# Fitting a minibinder to an H-NS-like protein

How do you grip a surface that is oily in the middle and charged around the rim? This site, on an H-NS-like C-terminal domain-containing DNA-binding protein from Burkholderiaceae, offers helices lined with aromatic and aliphatic side chains, flanked by acids, bases and a loop. A binder has to cover the oily part without stranding polar groups away from water.

Target sequence: MSLESERAAAIVWIRVQMARHGLTLADLQAAGCFAVVVPPPAPAPAPTRTYRDAEGRKWDGQGEMPAWLQWAVNAGQSAEHFRVG

Starting minibinder, 93 residues: SSRIRFRIRRSGDRITITVRRGGRVLDATMPVNYPPEILLNMIENAKSPDEIRFYPQAYVGVLLVVRKADKKGLSFAEFMEEAGEVDAEIPDD

This is the structural model for those sequences.
């Protein structure tokens, strides 16, 4: 099975689970899980910024931005969403 | 029958989502803000079958906890701050 077919099956599986368990967009919005456009905070004077993704990949803010973070930024997310330090 | 089990644990401004299914245990750590958006992006850009199978499960687990928070009138981040750790499960069929 190709990755595209597996991704499509995963989306269907998610929709089935949401329907089975009564998960709706209203619940998600009410709980404040989705980004509200918030200006990034001014950086504190800190020696090193650390960025991490869902798989634990790290970047210290030095040098070329890693692909995982570049992907999120290209999708319209702020890099500050991944900052830990 | 078998179950898919989720554990979400907060430490500071990050959460760790643990999924147990069929004897396998996988986890991921991410900021406590916006986990559903992060997980949807990970699904869209997954490059391996394991990622494509894991991230959707983590997404459903997070949404189940979002609903628990909503029933208490709390944001997800507030709920995880208060609870520290939460479990959920669904049938694996």
């Amino acid at each position: 099975m190709s990755l595209e077919s597996e991704r499509a099956a995963a989306i269907v599986w998610i929709r089935v689970q949401m329907a089975r368990h009564g998960l709706t967009l209203a619940d998600l919005q009410a709980a404040g899980c989705f980004a509200v456009v918030v200006p990034p905070p001014a950086p504190a004077p800190a020696p090193t910024r650390t960025y991490r993704d869902a798989e634990g990949r790290k970047w210290d803010g030095q040098g070329e931005m890693p692909a995982w973070l570049q992907w999120a930024v290209n999708a319209g997310q702020s890099a500050e969403h991944f900052r830990v330090g | 029958s078998s179950r898919i089990r989720f554990r979400i644990r907060r430490s500071g401004d990050r959460i760790t989502i643990t999924v147990r299914r069929g004897g396998r245990v996988l986890d991921a750590t991410m900021p406590v803000n916006y986990p559903p958006e992060i997980l949807l992006n990970m699904i869209e850009n997954a490059k391996s079958p394991d990622e494509i199978r894991f991230y959707p499960q983590a997404y459903v687990g997070v949404l189940l906890v979002v609903r628990k928070a909503d029933k208490k009138g709390l944001s997800f981040a507030e709920f995880m701050e208060e609870a520290g750790e939460v479990d959920a499960e669904i049938p694996d069929d």

Nothing here is measured in a lab: the structures and the effects of mutations are all computed predictions. Each round mutates the binder and compares the variant with the best design so far.

## Round 1: arginine 67 to alanine, serine 75 to threonine, isoleucine 90 to alanine

Q: How would you characterize the impact of these mutations on the bound state?

A: It is predicted to be greatly destabilized. In the binder's second helix, Arg67 hydrogen-bonds to the backbone of target His21 and rests on target Leu23. The binder's strand residue Ile90 covers target Trp13, Gln17 and His21, while its loop residue Ser75 grazes target Ala31.

The variant cannot be placed reliably on the target. Two alanines may leave too little side chain to hold it, though the effects cannot be separated. The starting design stays.

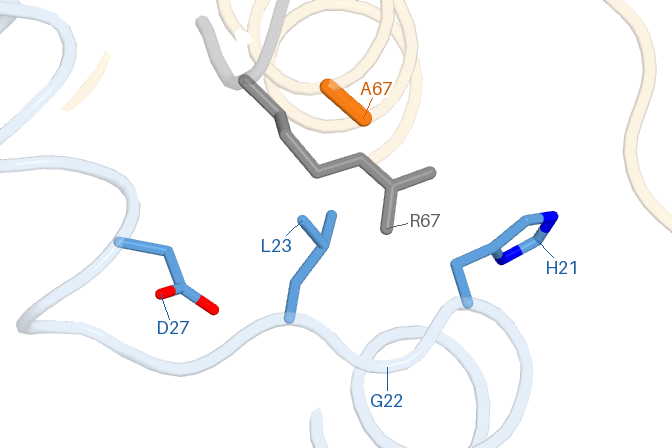
Arginine 67 to alanine, with the old side chain gray, the new one orange, and target His21, Gly22, Leu23 and Asp27 blue. The close-ups each come from a single predicted structure, whose polar contacts are dashed; the text counts only contacts that most of the models share.

## Round 2: proline 56 to alanine

Q: Up, down or flat: how does alanine at position 56 affect binding?

A: Up, in the prediction. Binder Pro56, in the second helix, sits against target Ala10, Trp13 and Ile14, and alanine keeps the latter two. The binder shifts, bringing its Pro49 to target Glu6 and its Ile52 to target Arg7 while giving up some other packing.

Proline lacks the amide hydrogen that helices use for backbone bonding, so alanine probably lets this helix settle better. The mutation is carried forward.

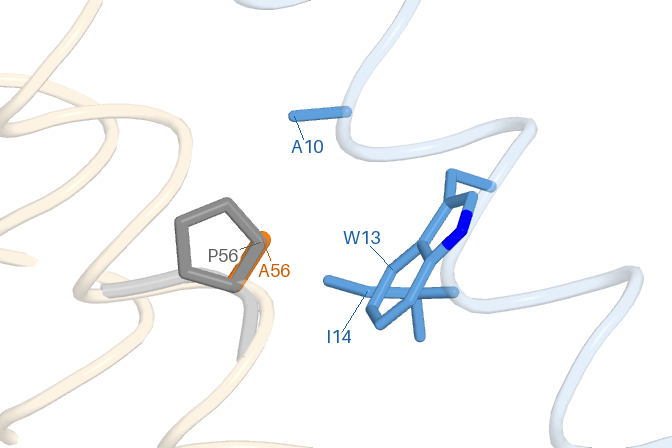
Proline 56 to alanine beside target Ala10, Trp13 and Ile14, with the old binder overlaid on the new pose.

## Round 3: threonine 18 to tyrosine

Q: Does tyrosine at position 18 make this a better binder?

A: No, predicted binding is about the same. The binder shifts, but neither residue at this second-strand position touches the target consistently. Threonine stays.

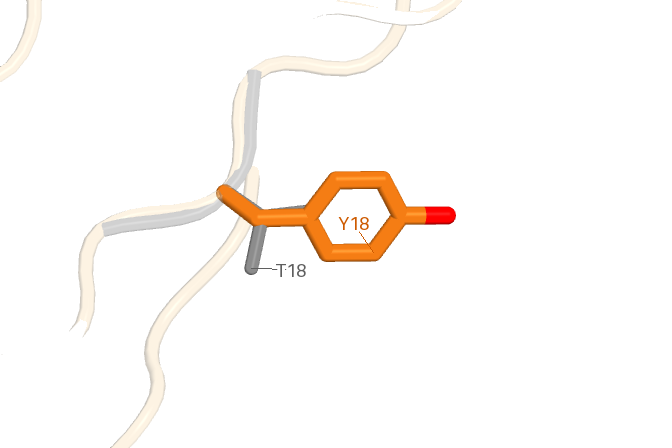
Threonine 18 to tyrosine, with the old binder overlaid on the new pose and no target residue nearby.

## Round 4: isoleucine 52 to tyrosine, valine 66 to lysine, leucine 74 to glutamine

Q: What do these mutations do to the bound state?

A: They severely destabilize it in the model. From the binder's second helix, Ile52 lies against target Glu6 and Arg7, and Val66 against target Leu28 and Cys33. Its loop residue Leu74 only brushes target Ala31.

No convincing arrangement emerges for the variant. A charged lysine on an oily patch is one plausible cause, and a bulky tyrosine another. None of the mutations is kept.

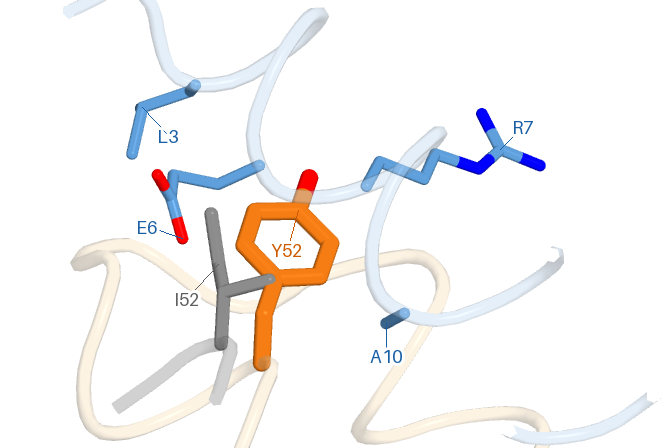
Isoleucine 52 to tyrosine near target Leu3, Glu6, Arg7 and Ala10.

## Round 5: isoleucine 4 to valine, leucine 74 to isoleucine, phenylalanine 76 to valine

Q: Does binding go up, go down or stay flat?

A: Predicted binding goes far down. Binder position 4, in the first strand, loses target Trp13, and position 74 loses its light touch on target Ala31. In the binder's third helix, Phe76 skims target Ala31 and Cys33, whereas valine meets target Phe34 in a different binding arrangement.

All the replacements remain hydrophobic, which suggests that size and shape matter too. The set is dropped.

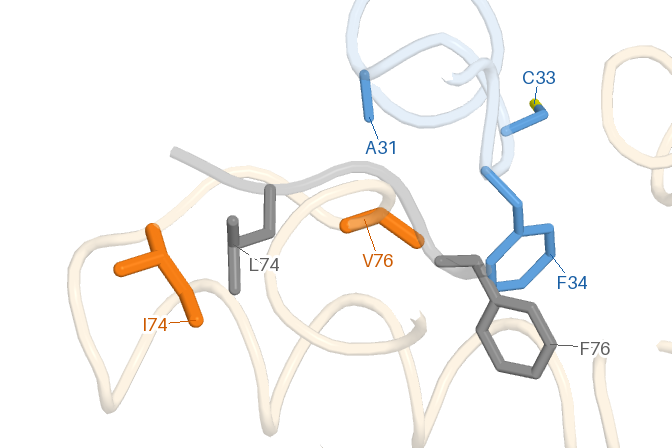
Phenylalanine 76 to valine and leucine 74 to isoleucine, with target Ala31, Cys33 and Phe34.

## Round 6: aspartate 27 to glutamate, tyrosine 59 to methionine, valine 60 to glutamine

Q: Is this variant a better binder?

A: No, it is predicted to be much worse. Along the binder's second helix, Tyr59 touches target Ile14, and Val60 nestles among target Trp13, Ile14 and Gln17. Binder Asp27, in the third strand, has no lasting contact.

The variant's position on the target is uncertain. Losing a ring and putting a polar amide into the oily center could both hurt. The mutations are discarded.

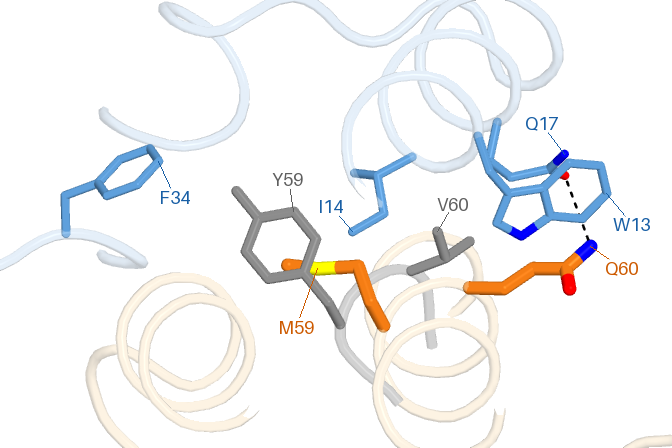
Valine 60 to glutamine and tyrosine 59 to methionine, with target Trp13, Ile14, Gln17 and Phe34.

## Round 7: glutamate 37 to aspartate, phenylalanine 54 to glutamine, arginine 67 to lysine

Q: How does the bound state respond?

A: Its computed stability is essentially unaltered. Asp37, in the binder's first helix, still touches target Phe34 and hydrogen-bonds to the backbone of target Ala35. Binder Lys67 keeps arginine's contacts with target His21 and Leu23. Position 54, in the second helix, engages the target in neither form.

Preserving charge and hydrogen bonding seems sufficient here, despite a shift in pose. Nothing is carried forward.

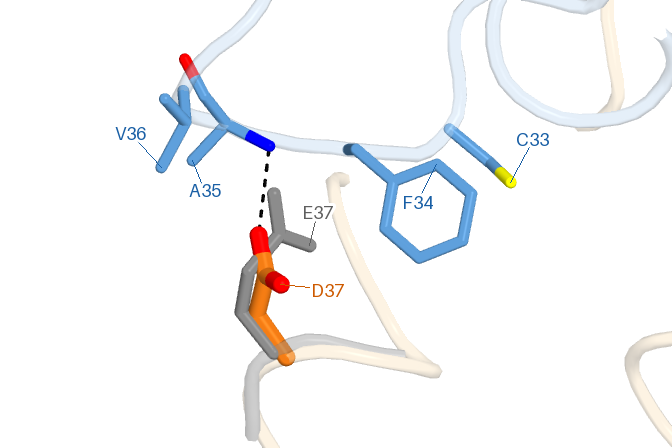
Glutamate 37 to aspartate beside target Cys33, Phe34, Ala35 and Val36.

## Round 8: isoleucine 4 to glutamate, leucine 26 to proline, proline 35 to arginine

Q: Up, down or flat for this combination?

A: Down, by prediction. Binder Glu4 loses isoleucine's packing against target Trp13, and Arg35 in the binder's first helix loses proline's faint touch on target Cys33. Position 26 has no regular target contact either way, but proline could distort its strand.

The binder shifts, and its Tyr34 leaves target Ala35. Blame cannot be pinned on one mutation, and all are dropped.

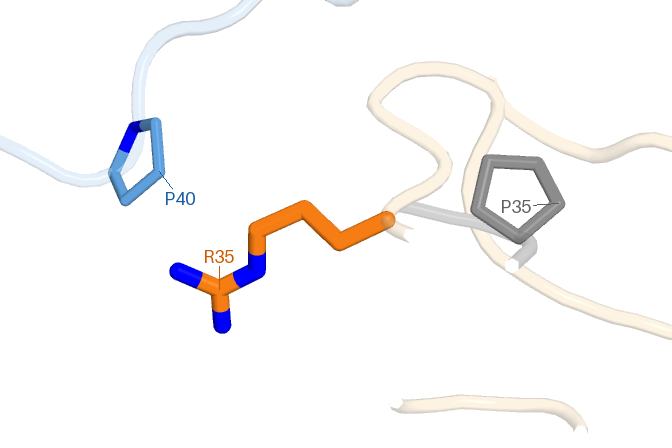
Proline 35 to arginine near target Pro40, with the old binder overlaid on the new pose.

## Round 9: aspartate 27 to glutamine, glutamine 57 to leucine, proline 91 to serine

Q: Do these mutations make a better binder?

A: No, a worse one in the model. Binder Gln27 reaches another part of the target, hydrogen-bonding to its Tyr51 and Gly63 and touching its Trp59. Leu57, in the binder's second helix, stays on target Trp13, while strand position 91 stops grazing target Arg20 and His21.

As the binder shifts, its Ile4 leaves target Trp13 and its Arg53 loses a salt bridge to target Glu6. The new contacts apparently fail to repay such losses, and the variant is set aside.

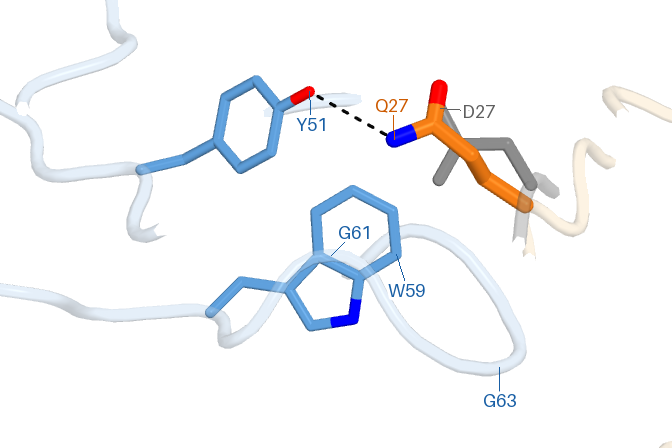
Aspartate 27 to glutamine near target Tyr51, Trp59 and Gly63, with the old binder overlaid on the new pose.

## Round 10: proline 36 to leucine

Q: How would you describe leucine's effect on the bound state?

A: The modeled bound state is stabilized. Binder Pro36, in the first helix, touches target Cys33 and Phe34. Leucine keeps both, reaches target Leu28 and forms a backbone-to-backbone hydrogen bond with target Cys33. Other contacts rearrange as the pose shifts.

Leucine offers a longer oily side chain and the amide hydrogen that proline lacks, and both probably help. It is carried forward.

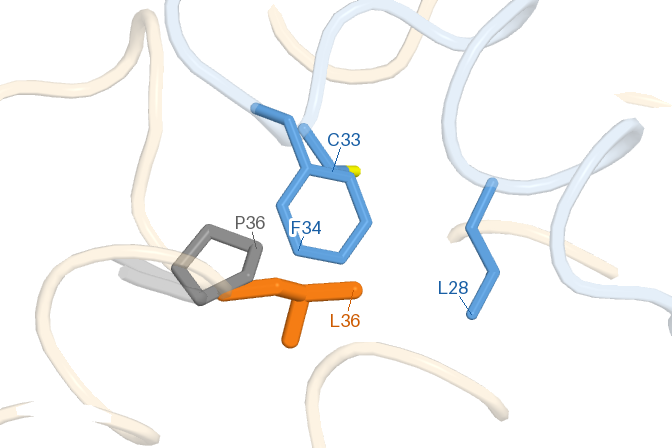
Proline 36 to leucine beside target Leu28, Cys33 and Phe34.

## Round 11: aspartate 70 to lysine

Q: Up, down or flat: what does this charge reversal do to binding?

A: Flat, as computed. Binder Asp70, in the second helix, has no persistent contact, whereas lysine forms a salt bridge with target Asp27. An exposed ion pair may gain little because water already solvates both charges. The mutation is not adopted in this round.

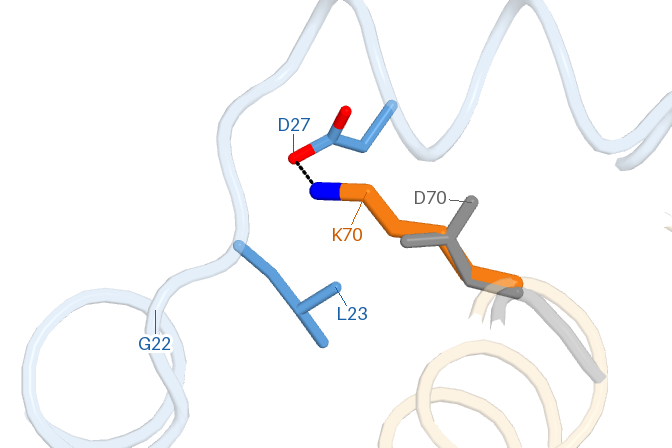
Aspartate 70 to lysine near target Gly22, Leu23 and Asp27, with the old binder overlaid on the new pose.

## Round 12: aspartate 27 to serine

Q: Does replacing the binder's own Asp27 with serine improve it?

A: No, it is expected to bind about equally well. Neither side chain holds on to the target from this strand. The best design so far stands.

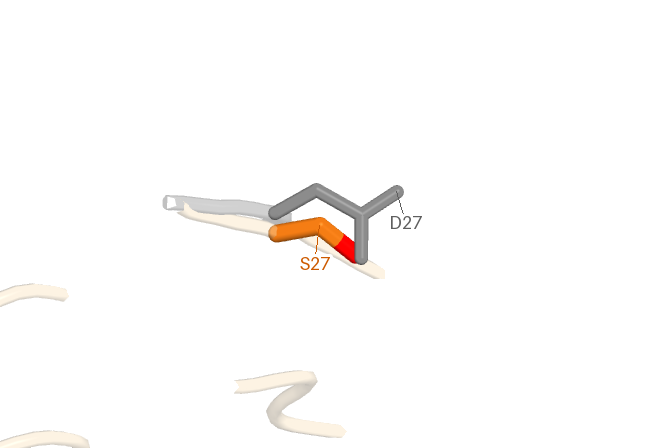
Aspartate 27 to serine, with no target residue close enough to draw.

## Round 13: tyrosine 59 to histidine

Q: What is histidine's impact on the bound state?

A: It is predicted to be destabilized. Both rings lie against target Ile14, so the contacts alone do not explain the drop. The smaller, more polar histidine may cover that oily side chain less well. Tyrosine stays.

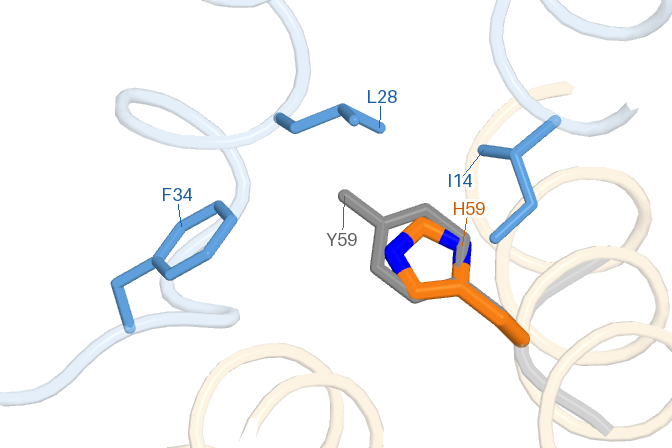
Tyrosine 59 to histidine near target Ile14, Leu28 and Phe34.

## Round 14: leucine 63 to phenylalanine

Q: Does phenylalanine send binding up or down, or leave it flat?

A: Sharply down, in the prediction. Binder Leu63, in the second helix, fits against target Met18 and Leu28. Phenylalanine also touches target Gln17, His21 and Leu23, but binder Arg67 loses its hydrogen bond to target His21. The extra contacts likely reflect crowding by a large, rigid ring. Leucine stays.

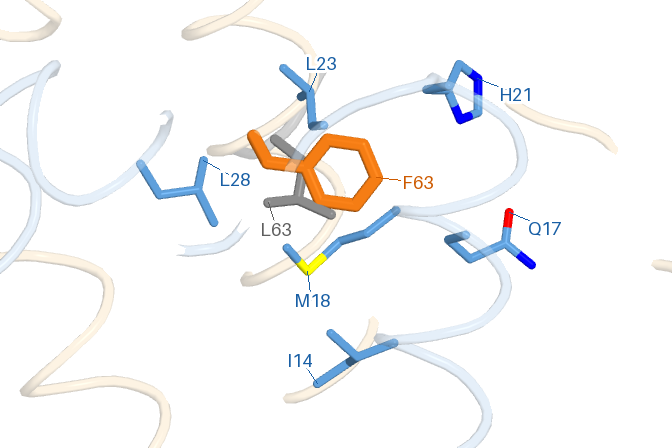
Leucine 63 to phenylalanine among target Gln17, Met18, His21, Leu23 and Leu28.

## Round 15: phenylalanine 79 to tyrosine

Q: Does the added hydroxyl make a better binder?

A: No, predicted binding is much the same. Neither ring in the binder's third helix makes sustained contact with the target. Phenylalanine is retained.

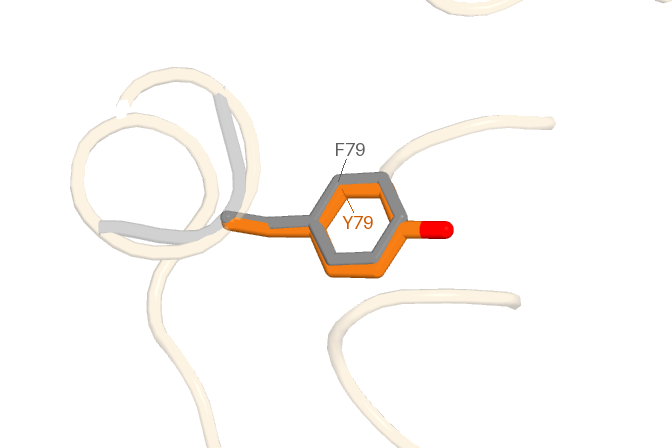
Phenylalanine 79 to tyrosine, with no target residue nearby.

## Round 16: leucine 26 to arginine, aspartate 27 to serine, aspartate 70 to lysine

Q: How does this combination affect the bound state?

A: It is predicted to be stabilized. Binder Lys70 again pairs with target Asp27, while binder strand positions 26 and 27 make no stable target contact. Elsewhere, binder Tyr34 and Glu37 gain backbone hydrogen bonds to target Gly32 and Cys33 respectively, and binder Leu40 meets target Phe34.

Ser27 and Lys70 are each neutral alone, and Arg26 is never tested alone, so the gain could come from arginine or from the combination. All three are kept.

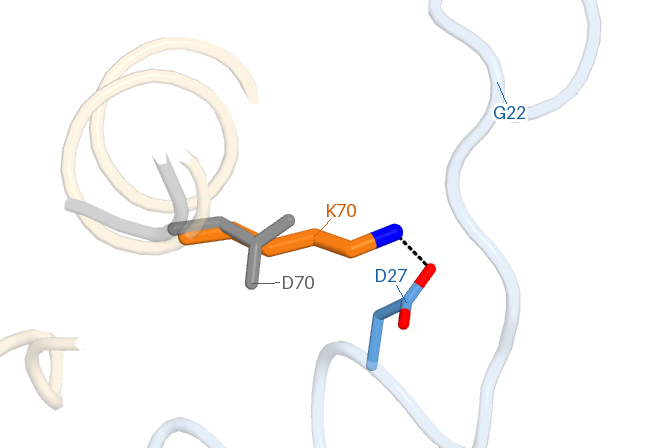
Aspartate 70 to lysine beside target Gly22 and Asp27.

## The best design overall

The round 16 design carries Arg26, Ser27, Leu36, Ala56 and Lys70. It is predicted to bind far better than the start, with a confidently modeled interface.

Final sequence: SSRIRFRIRRSGDRITITVRRGGRVRSATMPVNYPLEILLNMIENAKSPDEIRFYAQAYVGVLLVVRKAKKKGLSFAEFMEEAGEVDAEIPDD

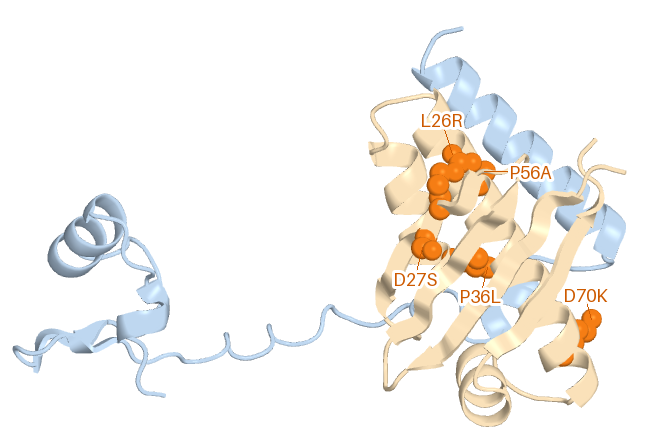
The final complex, with the target pale blue, the binder pale orange and side chains that differ from the start as orange spheres.

## What this target wants

The predictions favor a binder helix laid along target Trp13, Ile14, Met18 and Leu28, with alanine over proline at binder position 56, tyrosine over histidine at 59 and leucine over phenylalanine at 63. The binder's hydrophobic Ile4, Ile52, Val60, Val66, Phe76 and Ile90 also look worth keeping, though that evidence comes from grouped mutations.

At the target loop from Gly32 to Ala35, the predictions favor leucine at binder position 36 and backbone hydrogen bonds around it. The rim appears more tolerant, accepting either acid at binder position 37 and arginine or lysine at 67. Lysine at 70 complements target Asp27 but brings no clear predicted gain alone.

The predictions argue against proline at 36 or 56, and against extra polarity or oversized rings in the oily center. Added contacts alone do not ensure stronger predicted binding, especially when existing ones are lost.